User: What is the target, and where does the binder sit on it?

Advisor: The target is BU371, a RutC family protein from Gammaproteobacteria, and the sequence used may be just one domain of it. The site is a largely helical surface with adjoining loops, where hydrophobic side chains lie among charged and polar ones. Every structure here, and every gain, loss or unchanged result, is a computed estimate rather than a measurement.

User: The target sequence is: MNHIIETKDAPKPIGPYSQALKIDNFIILSGQIPIDVISNQIPENIAEQTYLVLKNIKLILVHAKFQVHNIIKTTVFTTDLKKINIINEIYKKFFIDNKSNFPARSCVEVQKLPKNVKIEIEAMAFKK

The starting binder, a nanobody of 125 residues, is: QVQLQESGGGTVQPGGSLKLSCSAAPELFSSMKQFGWFRQAPGQEREFVAGIYVKFDVAYYADSVKGRFTISRDNAMNAVYLQMNSVKAEDTAVYYCAARLRINDEDPESTWDYWGQGTQVTVSS

Predicted starting complex, target first:
């Protein structure tokens, strides 16, 4: 049976989905958008949005007793692929700072994301 | 009142290296969200070269300098640096340090709040 994961330290779902689902040693996170749980605000620029999305992913993982280095796959959705260089720099620093290799990744440009955000990232993690 | 002050400009041969410095008063330095370097060649508009996000400690660069230039900052010295390596003739310009209170997706000069006076870099044999 799937185990629903939810923490107050990350944004609550804004639709009919769970923050994450855990099965044994495997967890799948819903796509995270850059909502700051304290201020309930979304930064305007894509650099702060990327940082905050990754922070929200980490908060959910840590709550579920995973670590960033357990991430095996990410999918990056952005409304502006021309900004991939800055997205990559922040993304790279996130994994390096958390002592992690880079997971497998897909990156796609989309026309629109929920709440008019510029980036959304989903993640999958596994630990032995 | 001088808020940002560049130094380290000069003449350098093609392929050479030069390090620019930008100093700021402690209160200004501690309140900024981003620092950047711009340059202006004769007859050209001022263009973005490199930026650094203070919160994330992440650098980013214009395509024309990526891999050759490095921006960094030193909190103890309240300074930002531009290490210029493998310089080319087209790098000849006045280089300006800039800072801003808010992060922006784009780097046009109009979005930067504080500027230095500029320092000349000349790449010539």
């Amino acid at each position: 049976m799937n185990h629903i994961i939810e923490t107050k330290d990350a944004p609550k779902p804004i639709g009919p989905y769970s923050q994450a689902l855990k099965i044994d040693n495997f967890i799948i996170l819903s796509g995270q958008i850059p909502i700051d749980v304290i201020s309930n605000q979304i930064p305007e620029n894509i650099a702060e949005q990327t940082y905050l999305v990754l922070k929200n992913i980490k908060l959910i993982l840590v709550h579920a007793k995973f670590q960033v280095h357990n991430i095996i796959k990410t999918t990056v959705f952005t409304t502006d692929l021309k900004k991939i260089n800055i997205i990559n720099e922040i993304y790279k620093k996130f994994f390096i700072d958390n002592k992690s290799n880079f997971p497998a990744r897909s990156c796609v440009e989309v026309q629109k994301l929920p709440k008019n955000v510029k980036i959304e990232i989903e993640a999958m993690a596994f630990k032995k | 009142q001088v808020q940002l002050q560049e130094s380290g400009g000069g003449t350098v041969q093609p392929g050479g290296s030069l390090k620019l410095s930008c100093s700021a008063a402690p209160e200004l330095f501690s309140s900024m969200k981003q620092f950047g370097w711009f340059r202006q060649a004769p007859g050209q508009e001022r263009e973005f070269v490199a930026g650094i996000y203070v919160k994330f400690d992440v650098a980013y660069y214009a395509d024309s300098v990526k891999g050759r230039f490095t921006i960094s900052r030193d909190n103890a010295m309240n300074a930002v640096y531009l290490q210029m390596n493998s310089v080319k003739a087209e790098d000849t310009a006045v280089y300006y340090c800039a800072a801003r209170l808010r992060i922006n997706d784009e780097d046009p000069e109009s979005t930067w709040d504080y500027w230095g006076q500029g320092t000349q870099v000349t790449v010539s044999s």

With each chain numbered sequentially, how do they meet?

Advisor: From the binder's CDR2 loop, Y53, F56, V58 and Y60 lie against a patch that includes the target's A47, Y51, I86 and I90. From CDR3, I103, D105 and E106 reach the target's N45, I46, E48, K83 and K118. Swaps are always in the binder, and each mutant is made from the running best and compared with it.

User: The binder's V58 rests against the target's E89, I90 and K93. What does V58A do?

Advisor: This mutant is predicted to bind far worse, and it has no reliable bound structure. Alanine lacks valine's branching methyl groups, so it probably leaves a gap over the target's I90.

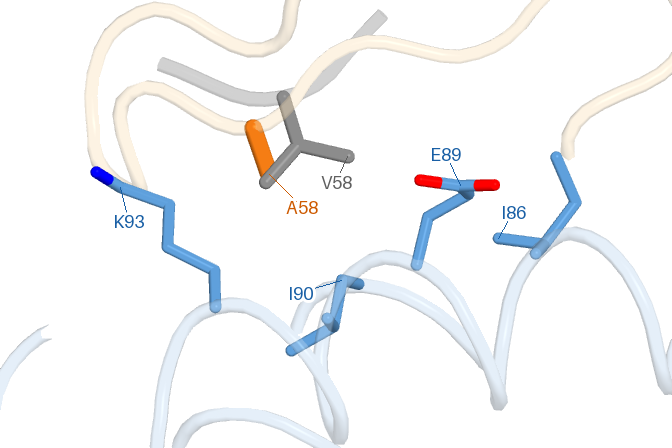
V58A beside the target's I86, E89, I90 and K93, with the old side chain gray, the new one orange and target residues blue. Throughout, dashed lines are the polar contacts of just the one model drawn; the description keeps to bonds found in a majority of the models.

User: What about V58N/E106W? Besides that valine, it replaces E106, which forms a salt bridge with the target's K83 and sits near the target's like-charged D80.

Advisor: Predicted binding is much worse, and the nanobody cannot be placed with any certainty. Asparagine brings a polar amide to a hydrophobic contact, and tryptophan cannot form the salt bridge. Either could be responsible.

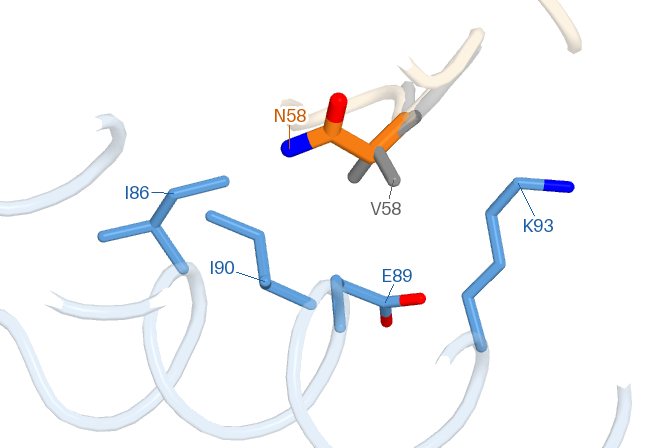
V58N, overlaid on the running best's pose, with the target's I86, E89, I90 and K93.

User: In CDR3, I103 touches the target's N45 and E48. D105 touches N45 and I46, hydrogen-bonds to the I46 backbone and makes a salt bridge with K118. How does I103N/D105F fare?

Advisor: It is predicted to bind far worse, with no dependable model of the complex. Phenylalanine can make neither of the aspartate's polar bonds, a plausible cause, though the loss of isoleucine's nonpolar surface may contribute.

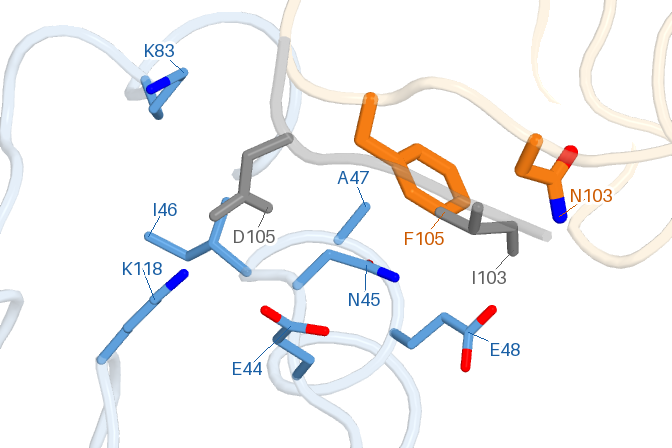
I103N/D105F among the target's E44, N45, I46, A47, E48, K83 and K118.

User: The binder's D57 only grazes the target's K93. What happens with D57Y?

Advisor: The mutant is predicted to bind about as well as the running best, so the swap is not kept. Tyrosine also just brushes K93, which suggests that this position is too peripheral for charge or size to matter much.

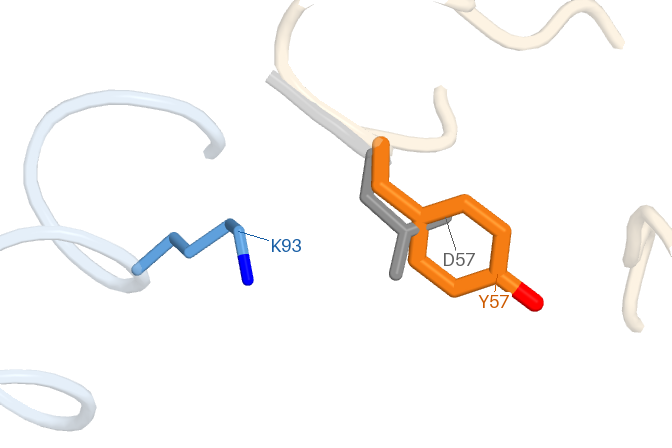
D57Y next to the target's K93.

User: K55P/D105N changes a lysine in faint contact with the target's Y51, plus the aspartate bonded to the target's I46 and K118. What is the result?

Advisor: The prediction is for much worse binding, without a trustworthy pose. Proline restricts the backbone and might distort CDR2, while asparagine removes the charge that pairs with K118. Their effects cannot be separated here.

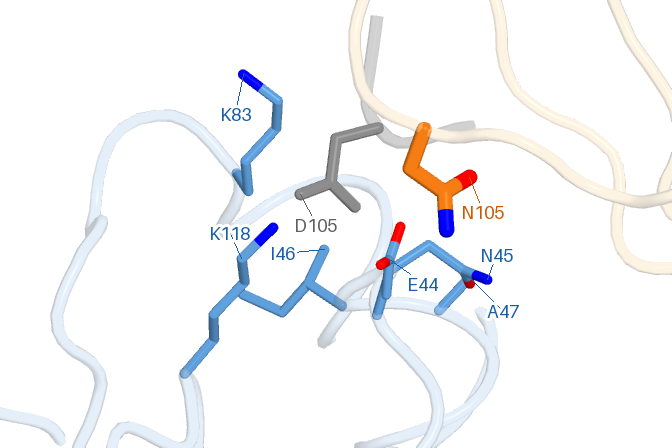
D105N, overlaid on the running best's pose, with the target's E44, N45, I46, A47, K83 and K118.

User: And F56Y/D105N, with that same aspartate swap? The binder's F56 nestles against the target's A47, E48, Y51 and I90.

Advisor: This one is also predicted to bind far worse, and its placement is uncertain. An added hydroxyl may fit poorly in the mostly hydrophobic surroundings of position 56, but the lost charge at 105 is a suspect too.

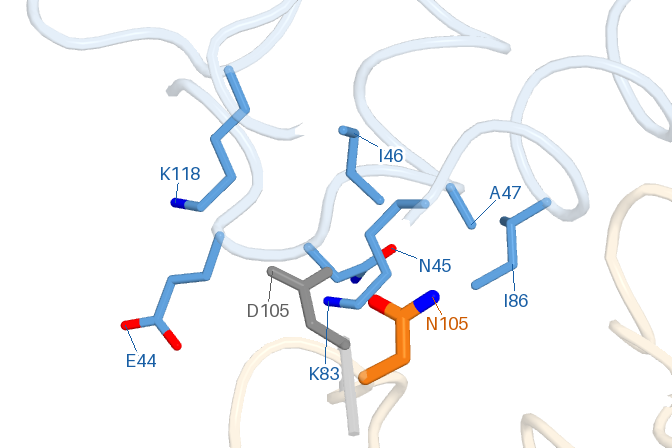
D105N near the target's E44, N45, I46, A47, K83, I86 and K118.

User: The binder's Y53 lies on the target's A47 and I86. What comes of Y53W/D105Y, which again replaces the partner of the target's K118?

Advisor: It is predicted to bind much worse, and no convincing complex emerges. Both swaps add bulk, so crowding is possible at either position, and tyrosine also gives up the salt bridge.

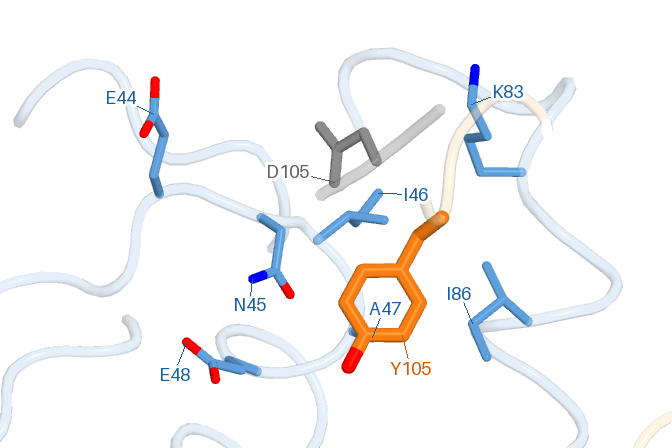
D105Y with the target's E44, N45, I46, A47, E48, K83 and I86.

User: E106D shortens the acid that pairs with the target's K83 and lies near its D80. How does it compare?

Advisor: It is predicted to bind better and becomes the running best. D106 keeps the salt bridge to K83, and the close approach to D80 is gone. Dropping one methylene probably preserves the attraction while easing the repulsion between acids.

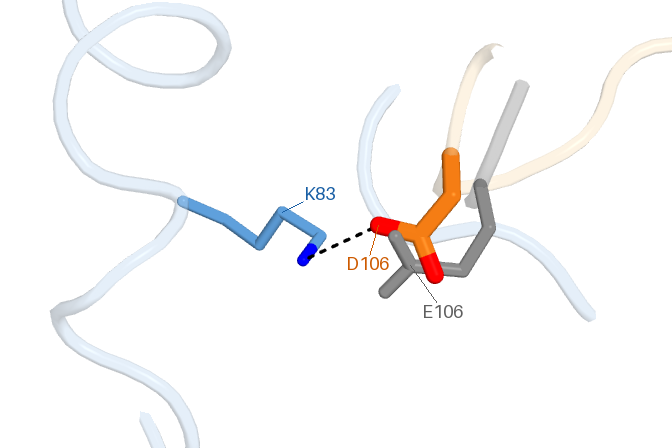
E106D beside the target's K83.

User: Y53F/A59G takes the hydroxyl off the ring that covers the target's A47 and I86, and trims an alanine that scarcely reaches the target's E89. What follows?

Advisor: Predicted binding is better, so both swaps join E106D in the running best. F53 still covers A47 and I86, and G59 still only skims E89, so the contacts do not explain the gain. A nonpolar ring may suit that patch, or glycine may let the backbone relax.

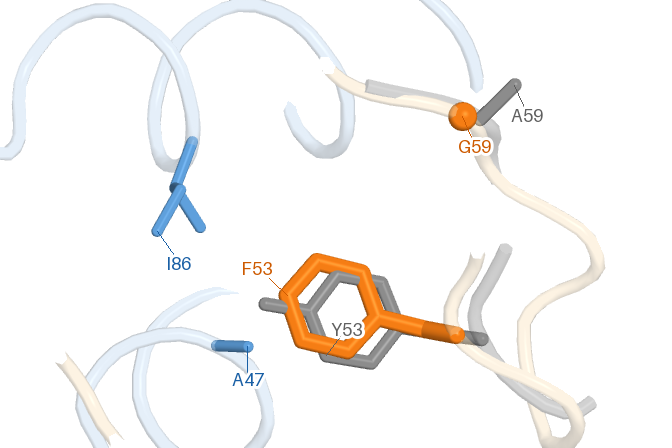
Y53F/A59G with the target's A47 and I86.

User: What about D105N alone? In the running best, D105 touches the target's N45, I46 and K83, and bonds to the I46 backbone and K118.

Advisor: The mutant is predicted to bind worse. N105 keeps the backbone hydrogen bond and still touches I46 and K83, but loses the N45 contact and the K118 salt bridge. Since the two side chains have nearly the same shape, the negative charge is probably what counts. The drop is smaller than for the earlier pairs containing D105N, although those started from a different design.

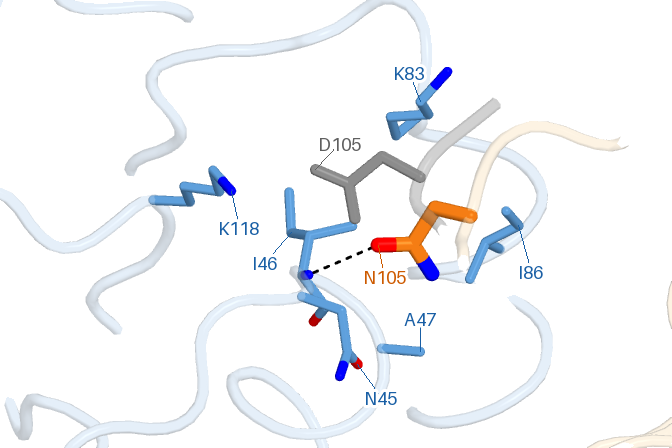
D105N among the target's N45, I46, A47, K83, I86 and K118.

User: F56M/D57W changes the ring against the target's A47, E48, Y51 and I90, and the aspartate on the fringe of K93. Does it make a difference?

Advisor: Predicted binding is essentially unchanged, and the running best stays. M56 reaches the same target residues as phenylalanine, while W57 hardly meets K93. Position 56 apparently can do without an aromatic ring, and 57 again looks permissive.

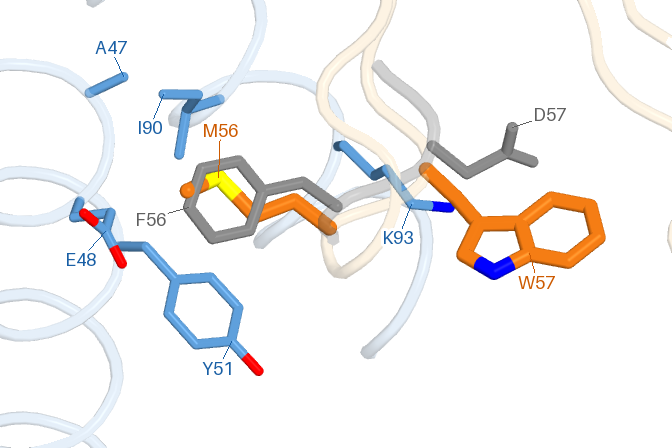
F56M/D57W with the target's A47, E48, Y51, I90 and K93.

User: The binder's G59 lightly brushes the target's E89, and D106 pairs with the target's K83. How does G59L/D106K do?

Advisor: It is predicted to bind far worse, with no settled pose. Lysine at 106 would face another positive charge in K83, probably turning attraction into repulsion. Leucine may also be too large for position 59.

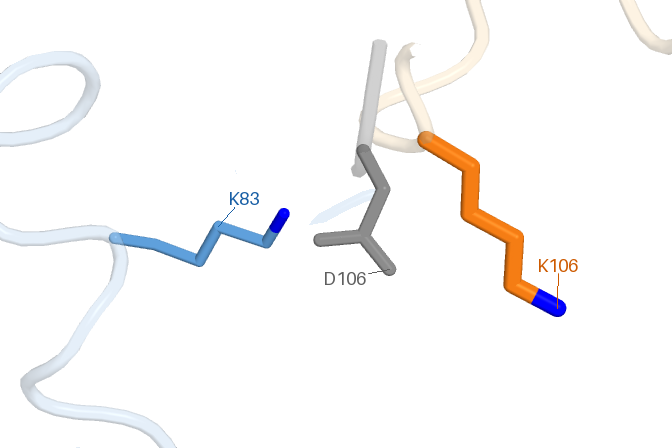
D106K beside the target's K83.

User: F53Y/F56I restores tyrosine over the target's A47 and I86, and replaces the ring that meets A47, E48, Y51 and I90. What is predicted?

Advisor: This mutant is predicted to bind worse. Both new residues keep those contacts, and the binder's K55 gains one with the target's E48. However, the binder's I103 loses E48, D106 loses its salt bridge to K83, and framework residue D63 loses a hydrogen bond to the target's N85. The hydroxyl, or isoleucine's branching near the backbone, may shift how the whole nanobody sits.

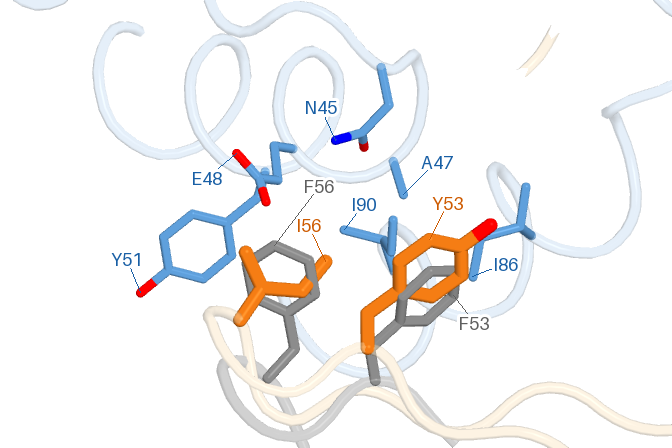
F53Y/F56I with the target's N45, A47, E48, Y51, I86 and I90.

User: And G59R/D105T, at the glycine bordering the target's E89 and the aspartate bonded to its I46 and K118?

Advisor: Binding is predicted to be much worse. R59 gains no real grip on E89 despite their opposite charges. T105 touches the target's I46, A47, K83 and I86, but the N45 contact, backbone hydrogen bond and salt bridge are gone. The binder's D57 moves against K93, while D63 loses its bond to N85. The missing polar bonds are a likely cause, though arginine may share the blame.

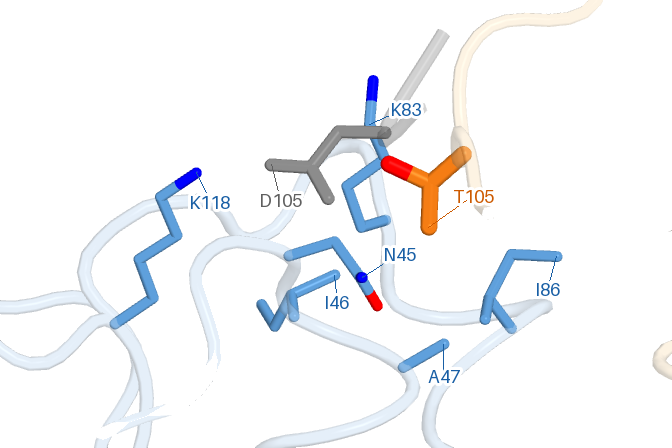
D105T among the target's N45, I46, A47, K83, I86 and K118.

User: What does V58W do to the valine's spot against the target's E89, I90 and K93?

Advisor: It is predicted to bind far worse, and the complex cannot be modelled reliably. Tryptophan is probably too bulky. Together with V58A, this suggests a space closely matched to valine's size.

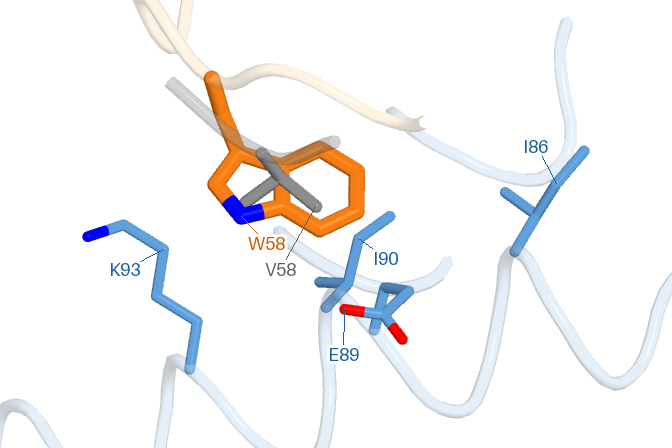
V58W with the target's I86, E89, I90 and K93.

User: F56M/V58K changes both of the binder's residues that flank the target's I90, including the valine near E89 and K93. How does it fare?

Advisor: Much worse binding is predicted, again without a credible pose. Methionine was tolerated alongside D57W, so suspicion falls mainly on lysine. Although E89 is nearby, lysine would bring a long, charged side chain up against I90 and the like-charged K93.

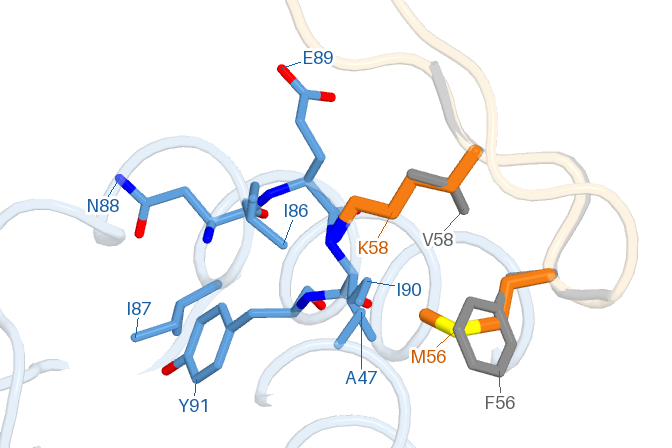
F56M/V58K, overlaid on the running best's pose, with the target's A47, I86, I87, N88, E89, I90 and Y91.

User: G59D/I103M alters the glycine at the edge of the target's E89 and the isoleucine touching its N45 and E48. What happens?

Advisor: The pair is predicted to bind far worse. M103 keeps E48 but loses N45, and D59 remains in marginal contact with E89. The lost contact could matter, as could an acid near E89 or the loss of glycine's flexibility, but none is isolated.

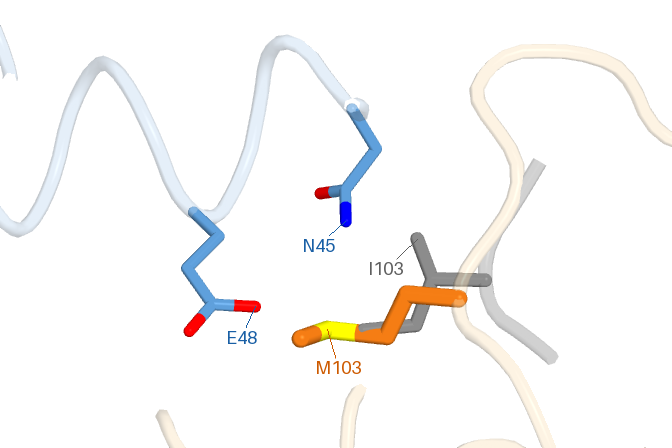
I103M beside the target's N45 and E48.

User: F56L/P108Y replaces the ring on the target's A47, E48, Y51 and I90, and a CDR3 proline with no lasting target contact. What is the outcome?

Advisor: It is predicted to bind better, and both swaps enter the running best. L56 keeps A47, Y51 and I90 but no longer touches the acidic E48, while Y108 makes no consistent contact. Leucine may fit the hydrophobic part of the patch more neatly, or replacing proline may change how CDR3 is held. The contacts do not settle which.

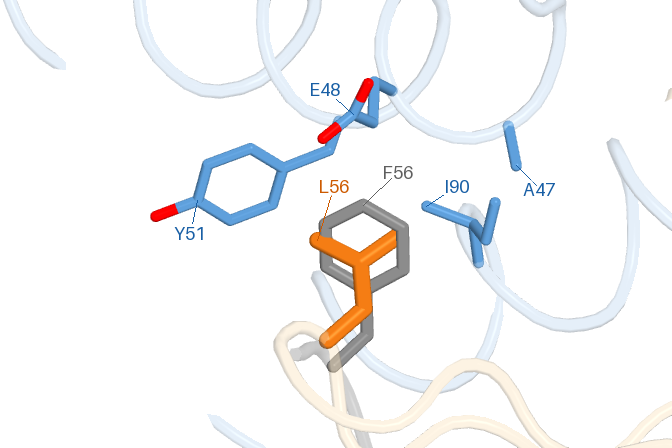
F56L with the target's A47, E48, Y51 and I90.

User: Which design comes out best overall?

Advisor: The one carrying Y53F/F56L/A59G/E106D/P108Y. It is predicted to bind far better than the start, and its interface is modelled with confidence.

Its sequence is: QVQLQESGGGTVQPGGSLKLSCSAAPELFSSMKQFGWFRQAPGQEREFVAGIFVKLDVGYYADSVKGRFTISRDNAMNAVYLQMNSVKAEDTAVYYCAARLRINDDDYESTWDYWGQGTQVTVSS

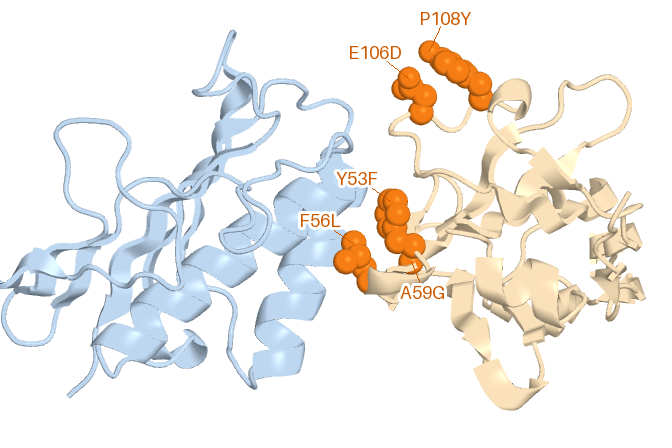
The whole final complex, with the target pale blue, the binder pale orange and side chains that differ from the start as orange spheres.

User: So what does this target want from a binder?

Advisor: The predictions favor a fitted hydrophobic face on CDR2. The binder's F53 covers the target's A47 and I86, L56 meets A47, Y51 and I90, V58 sits against E89, I90 and K93, and Y60 adds contact with I86. Position 58 appears to need valine's size and nonpolar character, whereas 56 accepts phenylalanine, methionine or leucine in the combinations tried.

In CDR3, they favor short acids facing the target's lysines: D105 for K118 and the I46 backbone, and D106 for K83. The binder's I103 touches N45 and E48, and its framework residues Y61, D63 and K66 hydrogen-bond to the target's N85, though no mutant swaps those framework positions.

The predictions argue against shrinking, enlarging or adding polarity at 58, and against removing the negative charge at 105. More tentatively, since the evidence comes from paired swaps, they favor keeping an acid at 106, isoleucine at 103 and a small residue at 59. Large aromatics at 57 bring no predicted gain.